User: A methionine, with a glutamate beside it, sits in the site this minibinder is designed to cover. The target is a DUF2769 domain-containing protein from Methanobacterium, possibly just one domain of it.

Target: MTIVDYDKKNLERCLCVKCPVQMESVCANERKLGVLDLLKNLKENDLMPEPTHIAGLYCSIGKSTCADIDTDQECQCAKCPVFKEYSLKTGYYCKLGKEEDILKNDVL

Starting binder: SSFYEQVEKVAERNNSSELELFLETYREIVDLLKEIGGEENEEFKSLWRELNEMFFEVLDGEVSLEELLDYAERLKEKLIEYKSS

Co-folded model of the target and the binder:
């Protein structure tokens, strides 16, 4: 079970910003603009933003706190470099939470 | 390249004032949508979706920043009219 690192490298590679699941969400798209401001000011030793301030890396931080995402739309995780690098297999982490949490529930 | 790198490239290719105006207009649209409950209105959801898709098309070089800004201003005007009705 691979835990996805919550870091700048993965945030920059994350495809959730372009994902149809987020596209109609006012909540998610507002967070995209907030992340632009944060990344302009991030430096080598800066802390990552709080998970509730970003629209991405749900595979690392768990379910989205945005209530207005459309999970009937096509998830982009299978094309995502982070998904491939960490050998993830499920997708829709914005709805379902982290891979490890999904797998624990399935085993039980 | 990442979404954030693409935005910076758009700023380099265009007048940075146009990008700043778009981002300001975009934030105003967000505030208006939250104010009027736009996520429950199918027409506004569709227009909002198109705005966001168009933004990514600008990042890909398929749509001009001028076209995107024009669309954003028209959407903003429509939301203001709705709020006033």

How do the two meet?

Model: That methionine is target M23, at a helix end, and the binder's third helix lies across it and E24. The second helix covers target V26, N29, E30 and L33, while the first reaches V17, K18 and L36. All structures and outcomes here are computed, with nothing measured. Each round is compared with the parent, the best design so far.

User: What do the binder mutations S2T, W48F and E50R do?

Model: They come out ahead in the prediction and become the parent. F48, in the third helix, gives up tryptophan's hydrogen bond to the target E24 backbone but still rests against E24, V26 and N29, so that bond seems dispensable. T2 keeps serine's contact with target E12, and position 50 makes no lasting contact. No single mutation can take the credit.

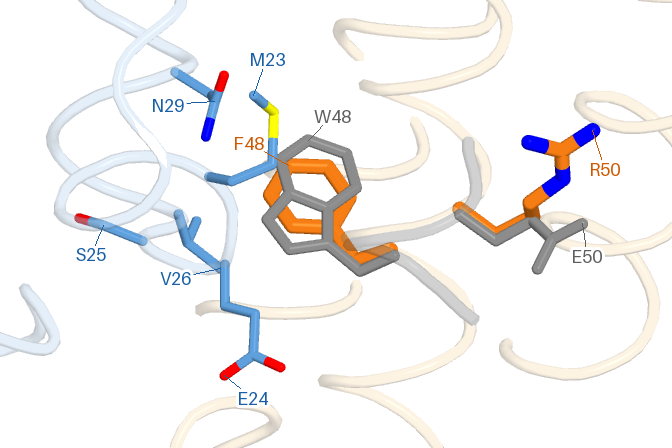
W48F and E50R near target E24, V26 and N29, with old side chains gray, new ones orange and target residues blue. Throughout, dashed lines are the polar contacts of just the one model drawn; the description keeps to bonds found in a majority of the models.

User: What about V7L, F48R and R49N?

Model: The variant falls far behind, and the model cannot place it reliably. In the parent, V7 touches target L36, and R49 lies along M23 and E24. Swapping the F48 ring for a charge beside target V26 may be costly, but the mutations cannot be separated.

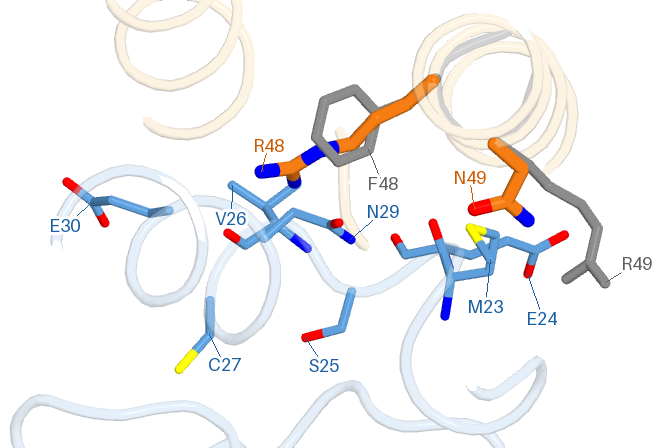
F48R and R49N, overlaid on the parent's pose, near target M23, E24 and V26.

User: And E8Q, N52E and E53L?

Model: Binding is far less likely, by the model, again with no dependable pose. The parent's E8 pairs with target K43, E53 grazes M23, and N52 hydrogen-bonds to the M23 backbone. Glutamate cannot donate a hydrogen bond as asparagine does, which is one possible cause.

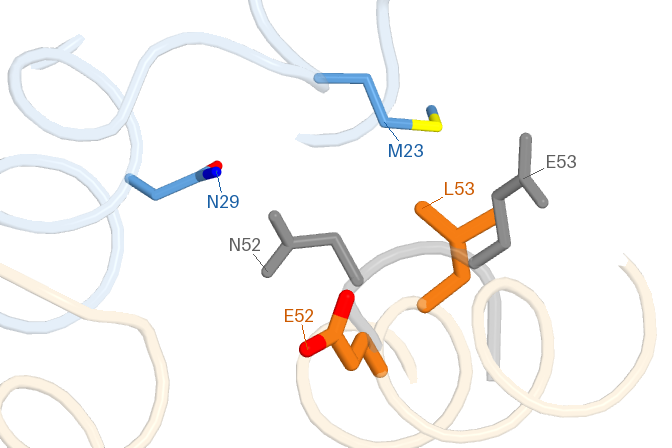
N52E and E53L near target M23 and N29.

User: How do Y26W and F48W fare?

Model: The prediction puts them far behind. W26, in the second helix, extends tyrosine's contact with target L33 to N29 and L36, while W48 keeps E24 and N29 but loses V26. The starting design accommodates W48, so the trouble may be bulk at 26, or both large rings crowding target N29.

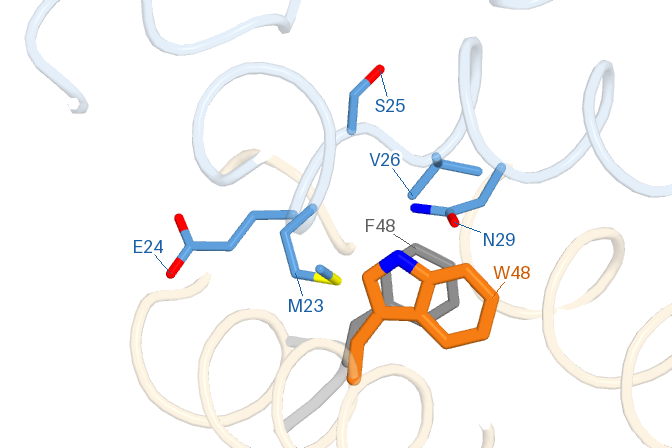
F48W near target E24, V26 and N29.

User: What happens with Y26D and V30I?

Model: This pair comes out ahead and is carried forward. The much smaller D26 still touches target L33, so a ring appears unnecessary there. I30 keeps valine's contact with target E30 and trades V26 for N29, perhaps fitting better beside a smaller neighbor. The predicted gain comes despite losing the salt bridge from binder E8 to target K43.

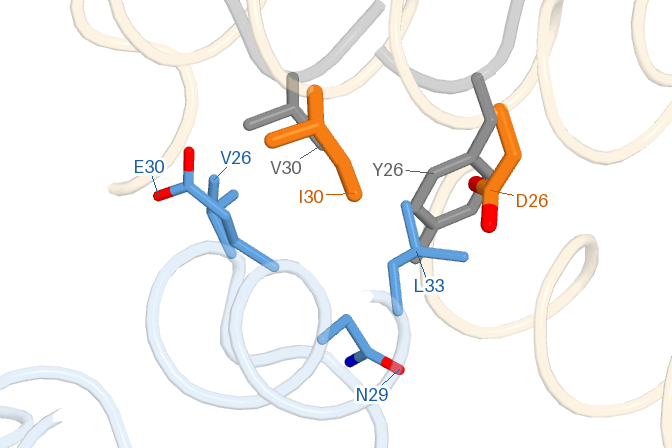
V30I and Y26D near target V26, N29, E30 and L33.

User: Next, F3A and I30K?

Model: By the model, they make binding far less likely. F3, in the first helix, covers target V17, K32 and L36, whereas alanine only brushes E12 and V17. K30 keeps isoleucine's contacts, reaches target V26 and hydrogen-bonds to N29. Even with new contacts elsewhere, that plausibly fails to repay the lost hydrophobic cover.

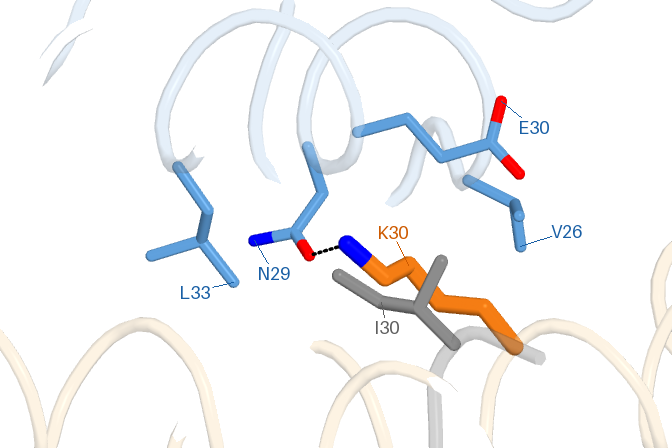
I30K near target V26, N29 and E30.

User: What of E42A and S84N?

Model: The prediction is about level, so the parent stays. These positions, in the third and fourth helices, make no consistent target contact before or after.

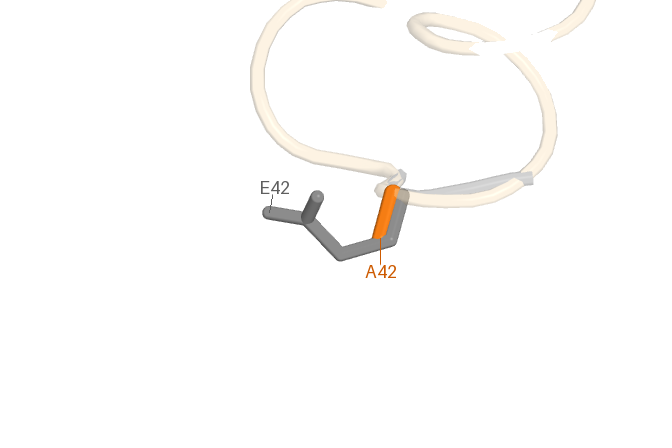
E42A, with no target residue close enough to draw.

User: And E42A with R13K?

Model: Again, little changes. Position 13, in the first helix, keeps its positive charge and, like 42, stays off the interface. Binder R49 gains a hydrogen bond to target Q73 and F56 reaches V17, without predicted benefit.

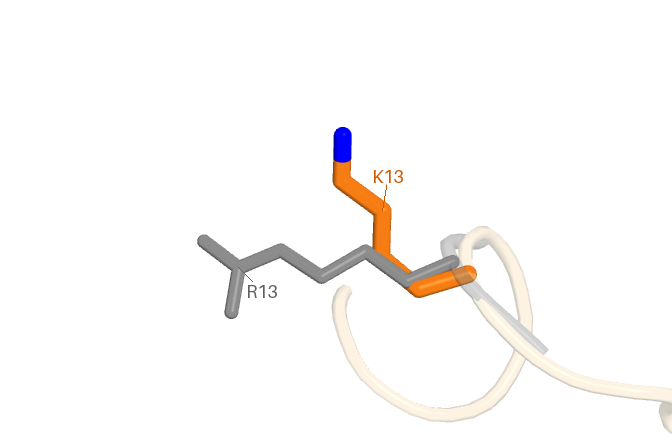
R13K, with no target residue nearby.

User: How about F3M and E20D?

Model: They finish about even with the parent, which is kept. M3 covers target V17, K32 and L36 as phenylalanine does, suggesting that a long hydrophobic chain can replace the ring. D20, in the second helix, just grazes target K40, where glutamate has no regular partner.

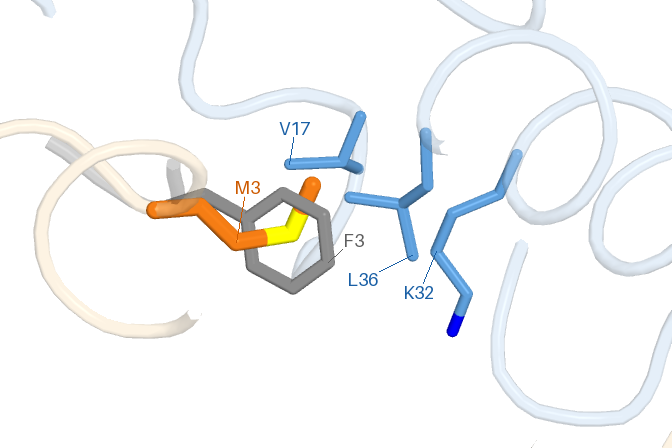
F3M near target V17, K32 and L36.

User: What do I30T, R49Q and E53Y give?

Model: A design that lands far behind in the prediction. T30 still touches target E30 and now hydrogen-bonds to N29, as does binder D26. Q49 stays against target M23 and E24, and Y53 against M23, but binder N52 loses its packing with that methionine. A more polar position 30, or losing the positive charge beside target E24, could be responsible.

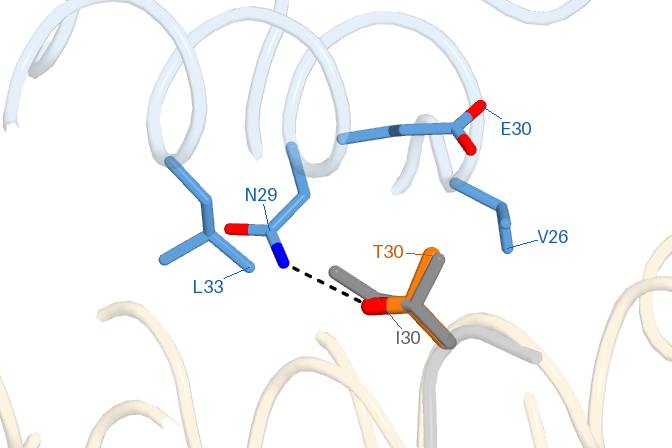
I30T near target N29 and E30.

User: And L69M with K83R?

Model: The model sees essentially no difference, and the parent stands. Both are conservative swaps in the fourth helix, off the interface. Binder E8 regains its salt bridge to target K43, to no evident advantage.

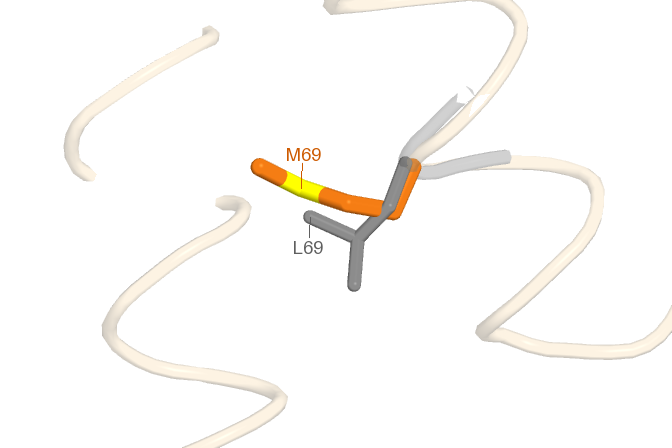
L69M, with no target residue in drawing range.

User: What about F48Y and N52D?

Model: The pair is far less likely to bind, by the model, and its placement is uncertain. Tyrosine adds a hydroxyl to the ring that meets target E24, V26 and N29. Aspartate removes the donor for the M23 backbone and brings negative charge near E24. This echoes the round with N52E, though neither isolates position 52.

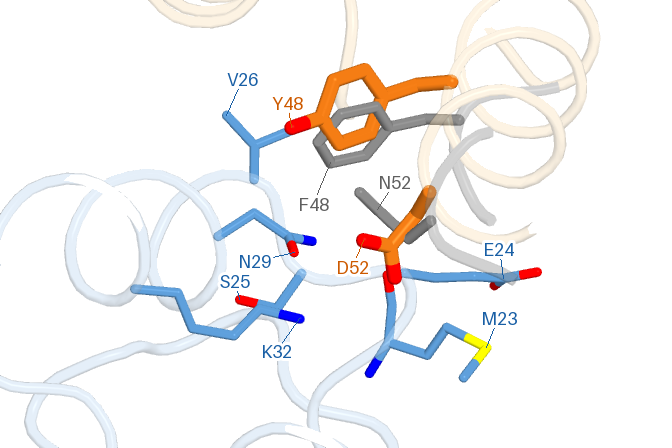
F48Y and N52D near target M23, E24, V26 and N29.

User: How does F3M do alongside L23A?

Model: It comes out behind. M3 keeps target V17 and L36 but loses K32, and binder position 23, in the second helix, loses its light touch on target L33 and L36. Since F3M is tolerated with E20D, L23A is the likelier cause, perhaps by leaving a gap.

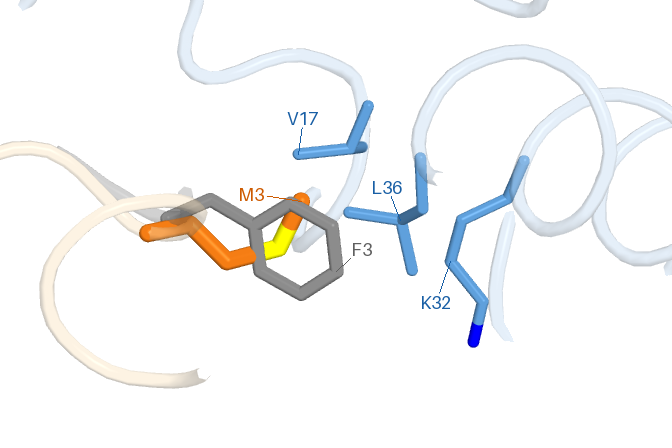
F3M beside target V17, K32 and L36.

User: And R49S with N52R?

Model: Predicted binding drops far below the parent's, and the binder shifts position. R52 leaves target M23 for N29 and L33, hydrogen-bonding to the N29 backbone. S49 now bonds to the M23 backbone and still touches E24, while binder K34 loses target V26. The new contacts apparently do not make up for the original arrangement around M23.

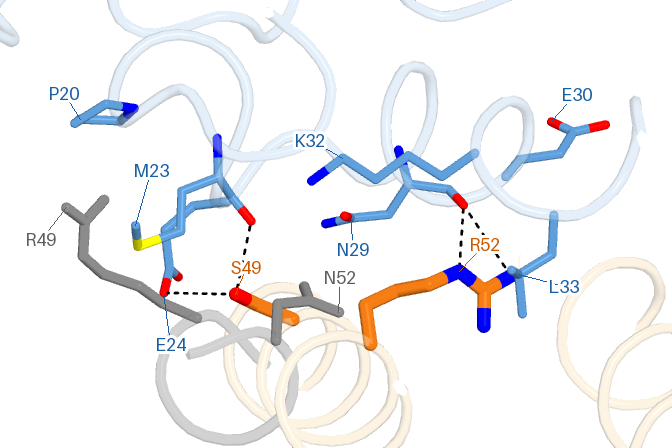
R49S and N52R near target M23, E24, N29 and L33.

User: What do L33M and F56Y do?

Model: They tie, roughly, so neither is kept. Binder M33 rests on target V26 as leucine does. Y56, in the third helix, retains target K18 and M23 and adds hydrogen bonds to K32 and the V17 backbone. Those may only repay the cost of taking a hydroxyl out of water.

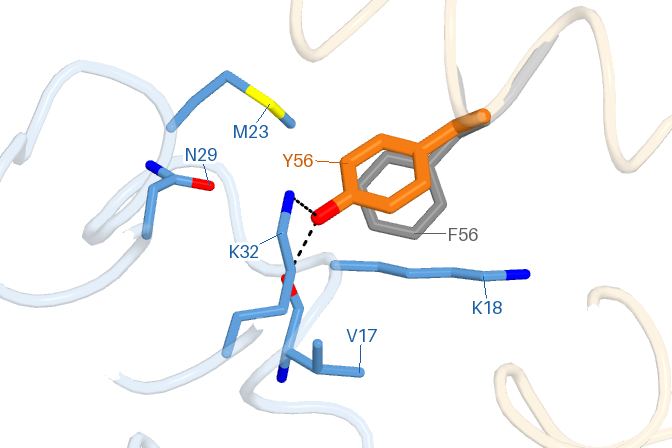
F56Y near target V17, K18, M23 and K32.

User: And E42A with F56L?

Model: These come out ahead in the prediction and are adopted. A42 remains off the interface, and L56 touches target K18 and M23 like phenylalanine. Binder F3 and Q6 now engage K18, while K45 leaves target E24. E42A makes little difference in its other pairings, so F56L probably drives the gain. Leucine may fit more easily, but the contacts do not settle it, since those K18 contacts also appear with Y56.

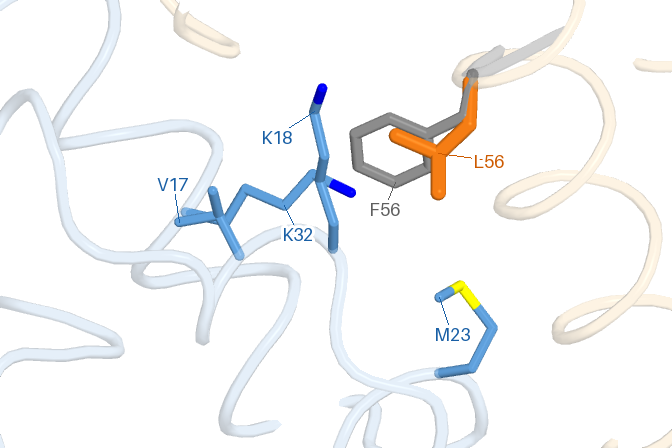
F56L near target V17, K18, M23 and K32.

User: Which design is best overall?

Model: That one, carrying S2T, Y26D, V30I, E42A, W48F, E50R and F56L. It comes out far ahead of the start, with a confidently predicted interface.

Final binder: STFYEQVEKVAERNNSSELELFLETDREIIDLLKEIGGEENAEFKSLFRRLNEMFLEVLDGEVSLEELLDYAERLKEKLIEYKSS

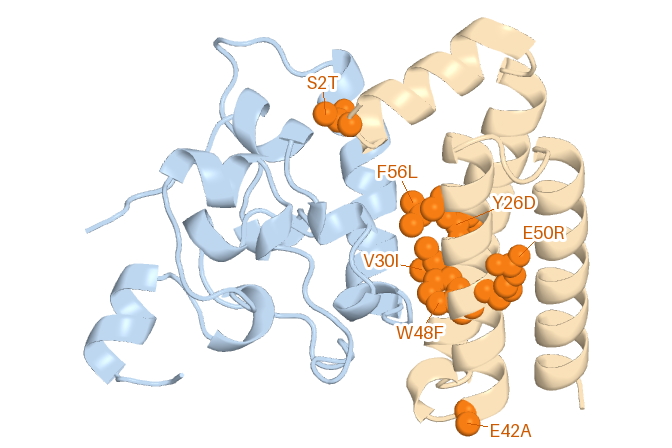
The final complex, target pale blue and binder pale orange, with side chains that differ from the start as orange spheres.

User: So what does this target want from a binder?

Model: The predictions favor hydrophobic side chains of fitting size, with a few well-placed polar ones. Around target M23 and E24, they favor binder N52 for its backbone hydrogen bond, R49 for its salt bridge to E24, F48 reaching across to V26 and N29, and leucine at 56 against K18 and M23.

The target's V17 and L36 patch suits phenylalanine or methionine at binder position 3. In the second helix, the favored set is L23 and a small residue at 26 against target L33, isoleucine at 30 against target E30, and leucine or methionine at 33 against V26.

The predictions disfavor variants with a charge at 52, arginine or tyrosine at 48, a replacement for R49, a polar residue at 30, alanine at 3 or 23, or tryptophan at both 26 and 48. These all come from combined mutations, so individual blame remains an inference. Extra hydrogen bonds are no sure route to better predicted binding, and changes confined to positions off the interface do little.